Client: The site on this STAS domain-containing protein from Halomonadaceae mixes hydrophobic side chains with serines and charged residues. How does a binder cover the greasy parts while satisfying the polar ones?

The target: MSLLLDRGGVRLEASPARLAVTGNVDFDMAAQLAEAGSGWLAEQPSGSRMELDLSGVEQVSSAALSVLLEWTRCSRAAGIQLDSVRLSQPLLRLTRVAGLDALLPVAETSFS

The starting minibinder, 85 residues long: DDDDDDEEVIRAFARADRRALLNTIRYLTRVVRDFIEEDDAATEEKIAQLRRIIRFLERLVREVDSPRIAARLRRLIEYIERRIQ

Backbone model:
Amino acid sequence: MSLLLDRGGVRLEASPARLAVTGNVDFDMAAQLAEAGSGWLAEQPSGSRMELDLSGVEQVSSAALSVLLEWTRCSRAAGIQLDSVRLSQPLLRLTRVAGLDALLPVAETSFS
Amino acid sequence: DDDDDDEEVIRAFARADRRALLNTIRYLTRVVRDFIEEDDAATEEKIAQLRRIIRFLERLVREVDSPRIAARLRRLIEYIERRIQ
Repeated sequence: MSLLLDRGGVRLEASPARLAVTGNVDFDMAAQLAEAGSGWLAEQPSGSRMELDLSGVEQVSSAALSVLLEWTRCSRAAGIQLDSVRLSQPLLRLTRVAGLDALLPVAETSFS
Repeated sequence: DDDDDDEEVIRAFARADRRALLNTIRYLTRVVRDFIEEDDAATEEKIAQLRRIIRFLERLVREVDSPRIAARLRRLIEYIERRIQ
């Protein structure tokens, strides 16, 4: 487990198969998250399997969506296989409204 | 159908910080382009999903107050429409 960013109430944590963020992502934090996460993803071995976990991002914003999109593209460029993308309910609704659910391996986060 | 709740999400998205919105549209454009350019055969599901993306973008065009953002959204819509024809 590596802590890639812990600033402004936002935490980014990485492990061999998971990149997870918690907190409220505004425009300034989105740039830092995108950079830190993309840098870490680019160092992972090609063929690595990965879960992107944004379930801890409770505030809907275009900033949070931009981080998700950047990490998805970086993962694919690095040869990483995205097994799942976990989203908070507000962010999940945004991705569904935007029609992005087929472009991402979004896990249904509810068993109800 | 949850279309009314979706409109609230769309308005919140469209009214975000202009820089954040432009940045997100940039990333969205790249993801959509990669989705279209995959070697997978175009399926009914893929075309249907692209049409949902177009509807979202059209709603955004109506909600944004920036001509530059609207123009960028329209270019993406035209790109998608050309590819699903």

Consultant: We can judge that change by change. All structures and outcomes here are computed predictions, with no binding measured. Changes always refer to the binder, and residues with three-letter names are the target's unless I say otherwise.

Client: Take A20S with Q49R. The alanine touches target Phe27, while the glutamine meets Ala102 and hydrogen-bonds to the Gly99 backbone.

Consultant: The pair is predicted to be harmless but no gain, so the start remains the working design. The serine only grazes Phe27 and Ser62. The arginine bonds to the Ala102 backbone instead and reaches Leu103, so gains and losses may cancel.

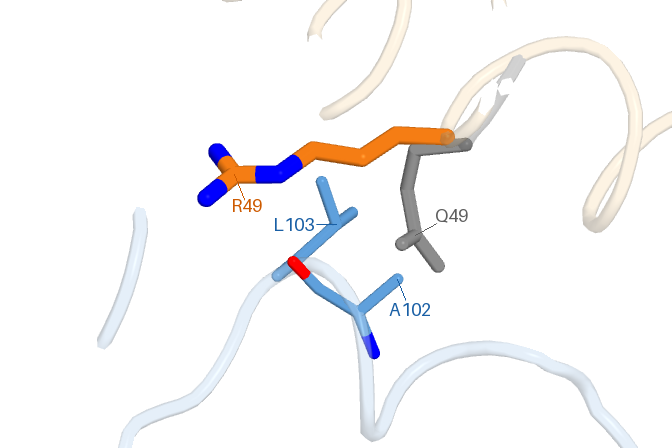
Q49R near target Ala102 and Leu103, with the old binder overlaid on the new pose, the old side chain gray, the new one orange and target residues blue. Throughout, dashed lines are the polar contacts of just the one model drawn; a bond that most other predictions lack is treated as absent in the text.

Client: What about V9L, A16D and D34S? The valine touches Arg93 and Leu94, the loop alanine brushes Ser62, and the aspartate forms a salt bridge with Arg73.

Consultant: Predicted affinity increases, and this becomes the working design. The leucine touches Arg93 and the salt bridge disappears, but binder Asp16 hydrogen-bonds to the backbone and side chain of Ser62. That anchor plausibly helps, though this variant cannot separate the changes.

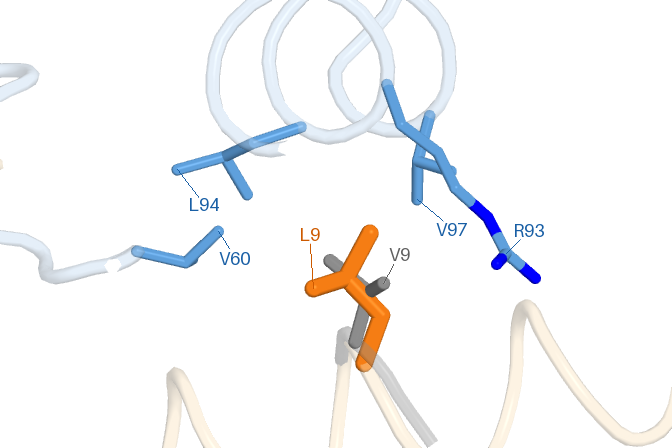
V9L beside target Arg93, Leu94 and Val97.

Client: And A12E with F13V, in helix 1? The alanine has no lasting contact, while the phenylalanine lies against Ser62, Leu65 and Leu94.

Consultant: This variant is superior by the score, and both changes carry forward. The glutamate makes no stable contact, the valine keeps only Leu94, and binder Thr24 loses Ser66. The contacts don't explain the gain.

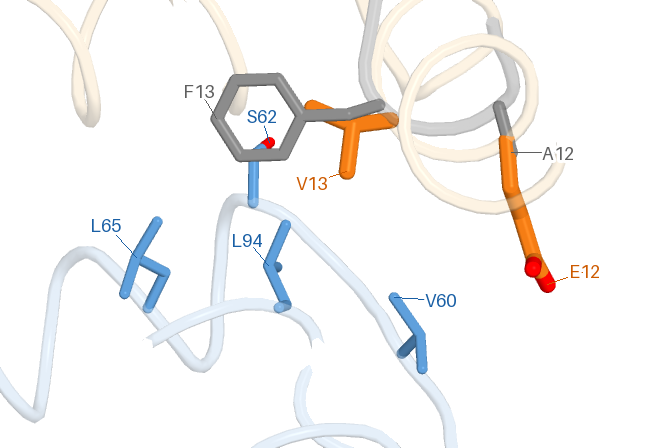
F13V and A12E with target Ser62, Leu65 and Leu94.

Client: What does Q49R do alone? The glutamine, in helix 3, now rests against Ala102.

Consultant: It is predicted to be harmful and is dropped. Arginine also touches Ala102, so the cause is unclear. Its earlier neutral showing comes with a partner change and a different background.

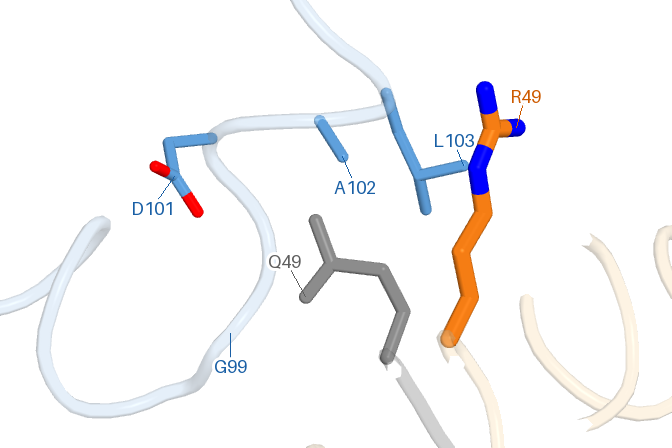
Q49R near target Gly99, Asp101, Ala102 and Leu103.

Client: How about D16S, replacing the loop aspartate bonded to Ser62?

Consultant: That is expected to reduce affinity, so aspartate stays. Serine keeps the bond to the Ser62 side chain but loses the backbone one, probably because it cannot span both as a carboxylate can.

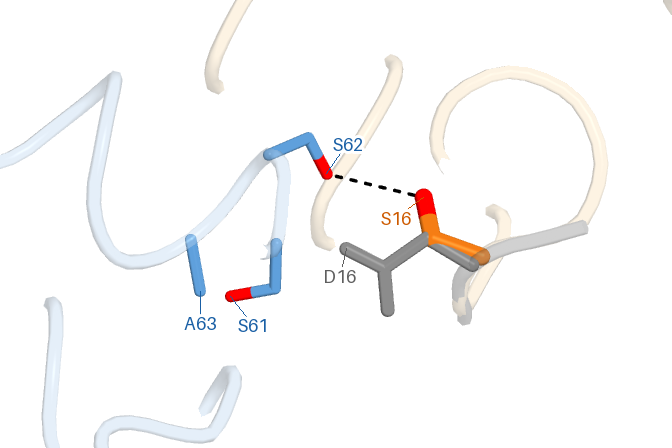
D16S beside target Ser61, Ser62 and Ala63.

Client: Consider D5Y, V31K and Q49Y. The aspartate pairs with Arg93, the valine contacts Leu69 and Leu103, and the glutamine touches Ala102.

Consultant: Predicted affinity decreases sharply, and none is kept. Those neighbours remain, but position 5 loses its salt bridge and binder Phe56 loses Val97. The lysine brings positive charge against the leucines and close to Arg76. Any of these could contribute.

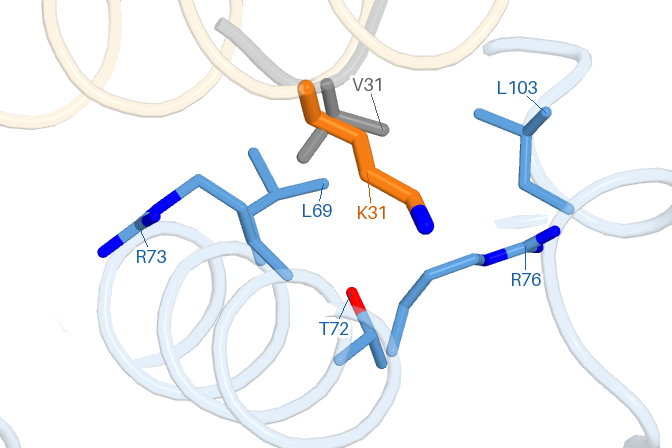
V31K among target Leu69, Arg73, Arg76 and Leu103.

Client: What of D16E, again at the aspartate holding Ser62?

Consultant: It is about level by the score, so the working design stands. Glutamate preserves the backbone and side-chain bonds and also touches Ser61. Binder Thr24 gains a bond to Ser62 but loses Leu65, and binder Val13 loses Leu94. Either carboxylate seems to serve.

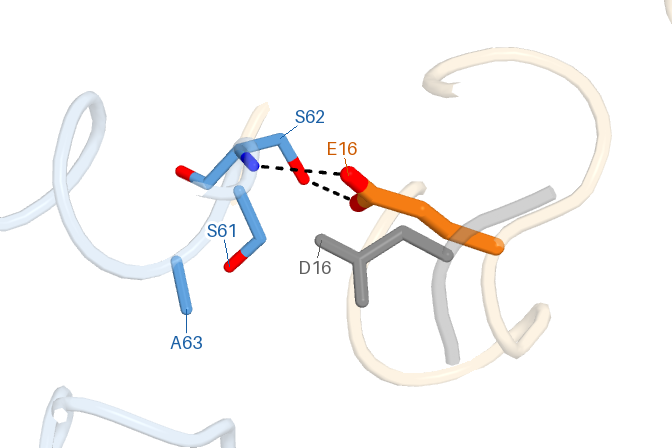
D16E beside target Ser61, Ser62 and Ala63.

Client: And L9T, L28E and F35E? Position 9 touches Arg93 and Leu94, position 28 meets Leu69 and Leu100, and position 35 lies on Leu103.

Consultant: The variant is far inferior by the score and is discarded. No reliable bound arrangement emerges, so there are no new contacts to describe. Burying carboxylates against leucines is costly, which may be the reason, though the threonine could matter too.

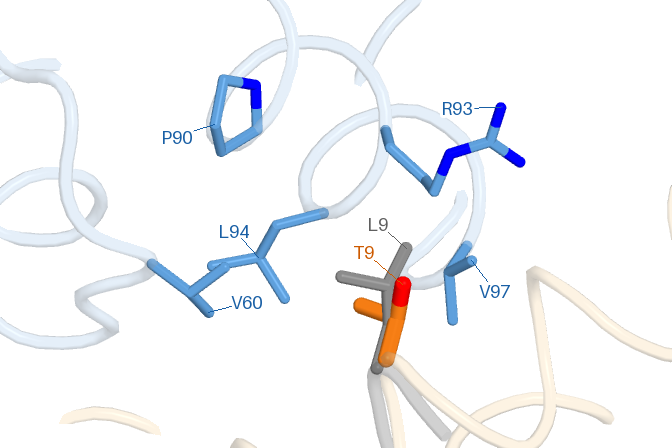
L9T with target Arg93, Leu94 and Val97.

Client: How do A20L and Y27F fare, in helix 2? The alanine contacts target Phe27 and Ala63, and the tyrosine spans Ser66, Leu69 and Glu70.

Consultant: They are expected to reduce affinity greatly and are left out. The leucine keeps the same partners. The new ring touches Ala34, Ser66 and Glu70 but not Leu69, and binder Thr24 loses Leu65. Crowding at 20 or the missing hydroxyl at 27 might be responsible.

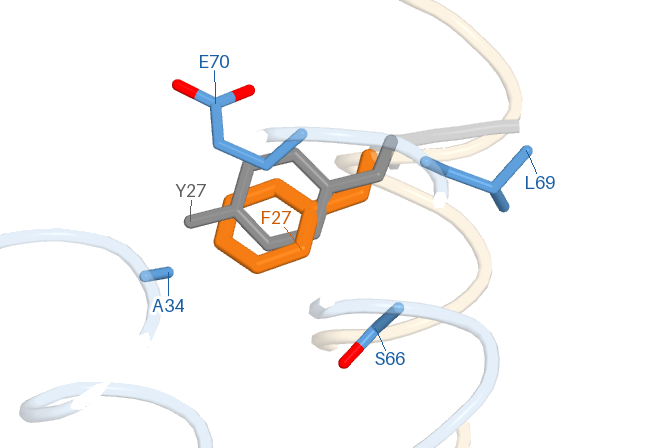
Y27F near target Ala34, Ser66, Leu69 and Glu70.

Client: What about Q49H, at the glutamine next to Ala102?

Consultant: Predicted affinity decreases, so glutamine remains. Histidine touches Ala102 as well, leaving no evident explanation.

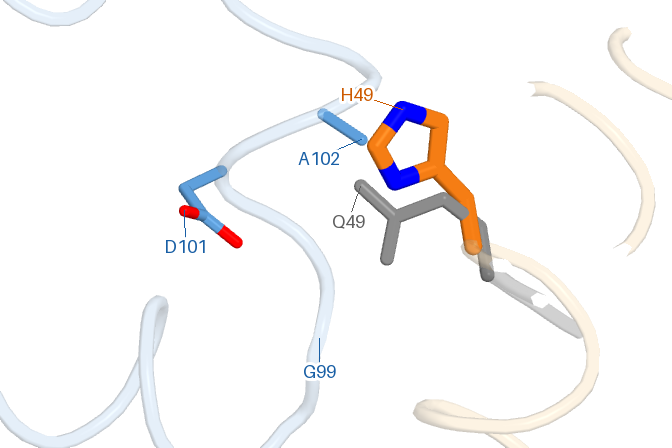
Q49H near target Gly99, Asp101 and Ala102.

Client: And V31Q, where the helix 2 valine meets Leu69 and Leu103?

Consultant: It is predicted to be harmful and is not adopted. Glutamine retains Leu69 but loses Leu103. A polar amide probably suits this greasy patch poorly.

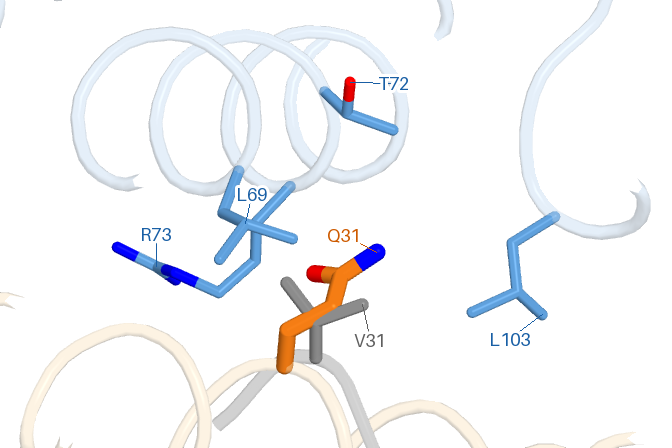
V31Q among target Leu69, Thr72, Arg73 and Leu103.

Client: Take L9S, at the leucine lying against Arg93 and Leu94.

Consultant: That is inferior by the score, and leucine stays. Serine hardly reaches either residue, and is likely too short and polar to cover them.

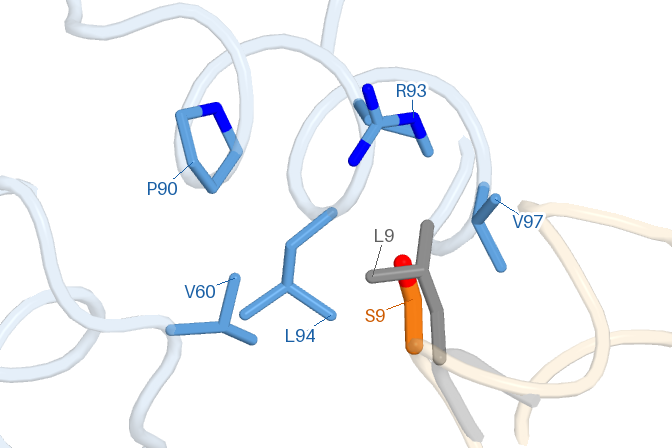
L9S with target Arg93, Leu94 and Val97.

Client: What happens with A20V, L28I and F56W? The alanine touches target Phe27 and Ala63, the leucine Leu69 and Leu100, and the phenylalanine Val97 and Ala98.

Consultant: Predicted affinity decreases steeply, so the working design is unchanged. The valine adds Ser62, the isoleucine loses Leu100, the tryptophan keeps the same neighbours, and binder Thr24 loses Leu65. Extra bulk or altered branching may disturb the fit, but no single change can be blamed.

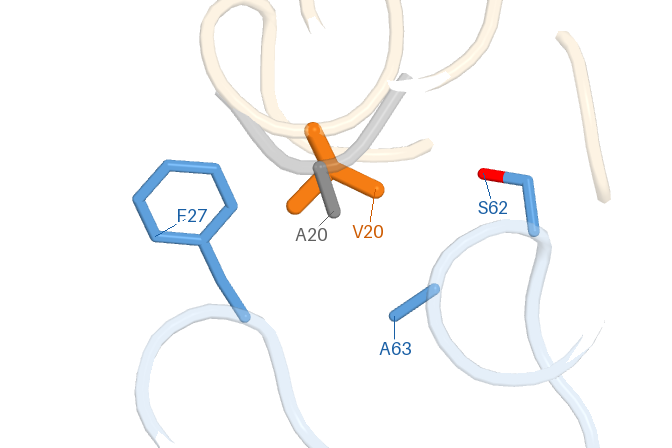
A20V beside target Phe27, Ser62 and Ala63.

Client: How about V31F, at the valine by Leu69 and Leu103?

Consultant: It is expected to enhance affinity and joins the working design. The ring keeps both leucines and adds Thr72 and Arg73. Nearby, binder Thr24 gains Ser66 and a bond to Ser62 while losing Leu65, binder Tyr27 trades Leu69 for Ala34, and binder Gln49 leaves Ala102. A larger nonpolar group apparently fills this patch better, consistent with the poor results for glutamine and the lysine-bearing variant.

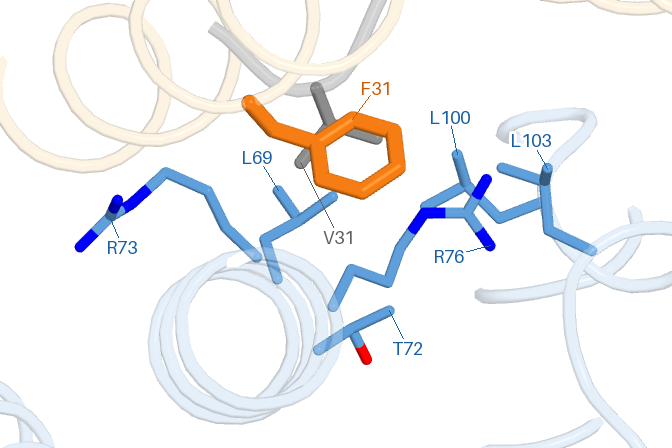
V31F among target Leu69, Thr72, Arg73 and Leu103.

Client: And N23I, E38D and Q49I? The asparagine touches target Phe27, and the loop glutamate pairs with Arg76. The glutamine now contacts Leu103 and bonds to the Gly99 backbone.

Consultant: Predicted affinity is about the same, and they are not carried forward. Positions 23 and 38 keep their interactions, while isoleucine 49 touches Ala102 and Leu103 without the hydrogen bond. New bonds from binder Thr24 to Ser66 and binder Arg52 to the Arg96 backbone may compensate.

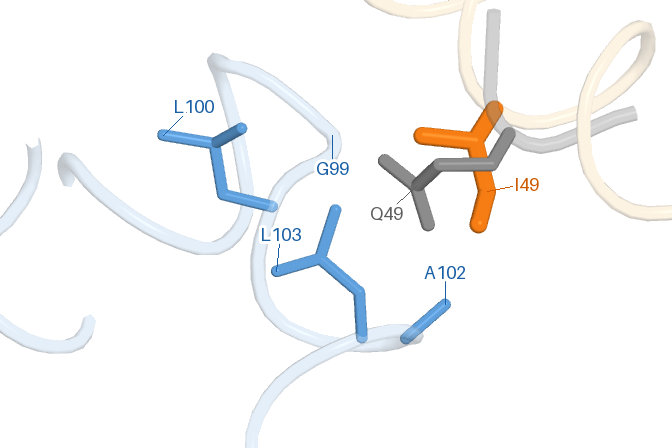
Q49I near target Gly99, Ala102 and Leu103.

Client: Consider L9V with I53V. The leucine contacts Arg93, Leu94 and Val97, and the helix 3 isoleucine meets Leu100.

Consultant: The pair is predicted to be harmful and is set aside. Valine 9 keeps those partners, but valine 53 only skims Leu100 and its surroundings. Binder Leu28 picks up Leu100, and binder Gln49 exchanges its Gly99 bond for contact with Ala102. Shorter side chains may loosen the fit, though neither change is isolated.

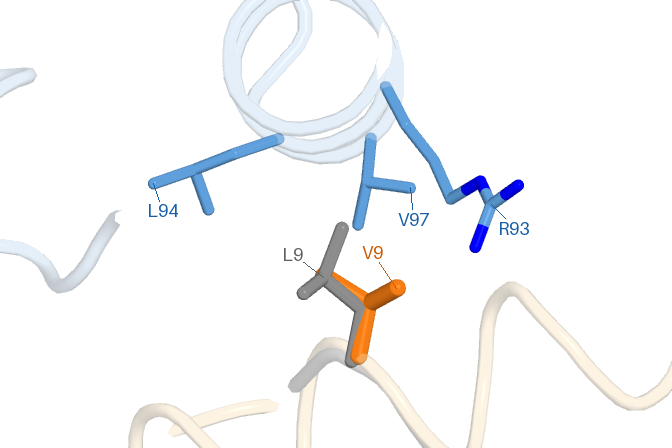
L9V beside target Arg93, Leu94 and Val97.

Client: Which design comes out best overall?

Consultant: The one carrying V9L, A12E, F13V, A16D, V31F and D34S. It is far superior to the start by the score, and its interface is predicted with confidence.

Its sequence: DDDDDDEELIREVARDDRRALLNTIRYLTRFVRSFIEEDDAATEEKIAQLRRIIRFLERLVREVDSPRIAARLRRLIEYIERRIQ

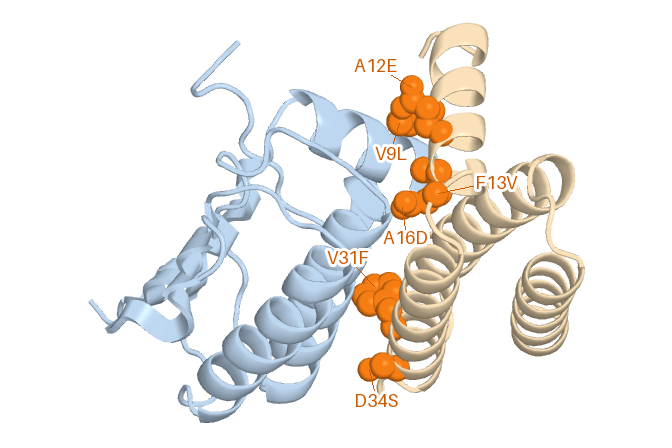
The whole final complex, with the target pale blue, the binder pale orange and side chains that differ from the start as orange spheres.

Client: So what does this target want from a binder?

Consultant: The predictions favor a hydrophobic face with polar anchors. Single changes give the clearest evidence: phenylalanine at binder position 31 against Leu69, Thr72, Arg73 and Leu103; a carboxylate at 16 for Ser62; and a nonpolar side chain such as leucine at 9, against Arg93 and Leu94. At 49, they favor glutamine over arginine or histidine.

Grouped changes suggest, less firmly, keeping binder Ala20 small, binder Tyr27 by Ser66 and Glu70, and binder Leu28, Phe35, Ile53 and Phe56 over the target's leucines and Val97. Avoid polar or charged groups on that hydrophobic face and serine at 9 or 16, and be wary of added bulk at 20.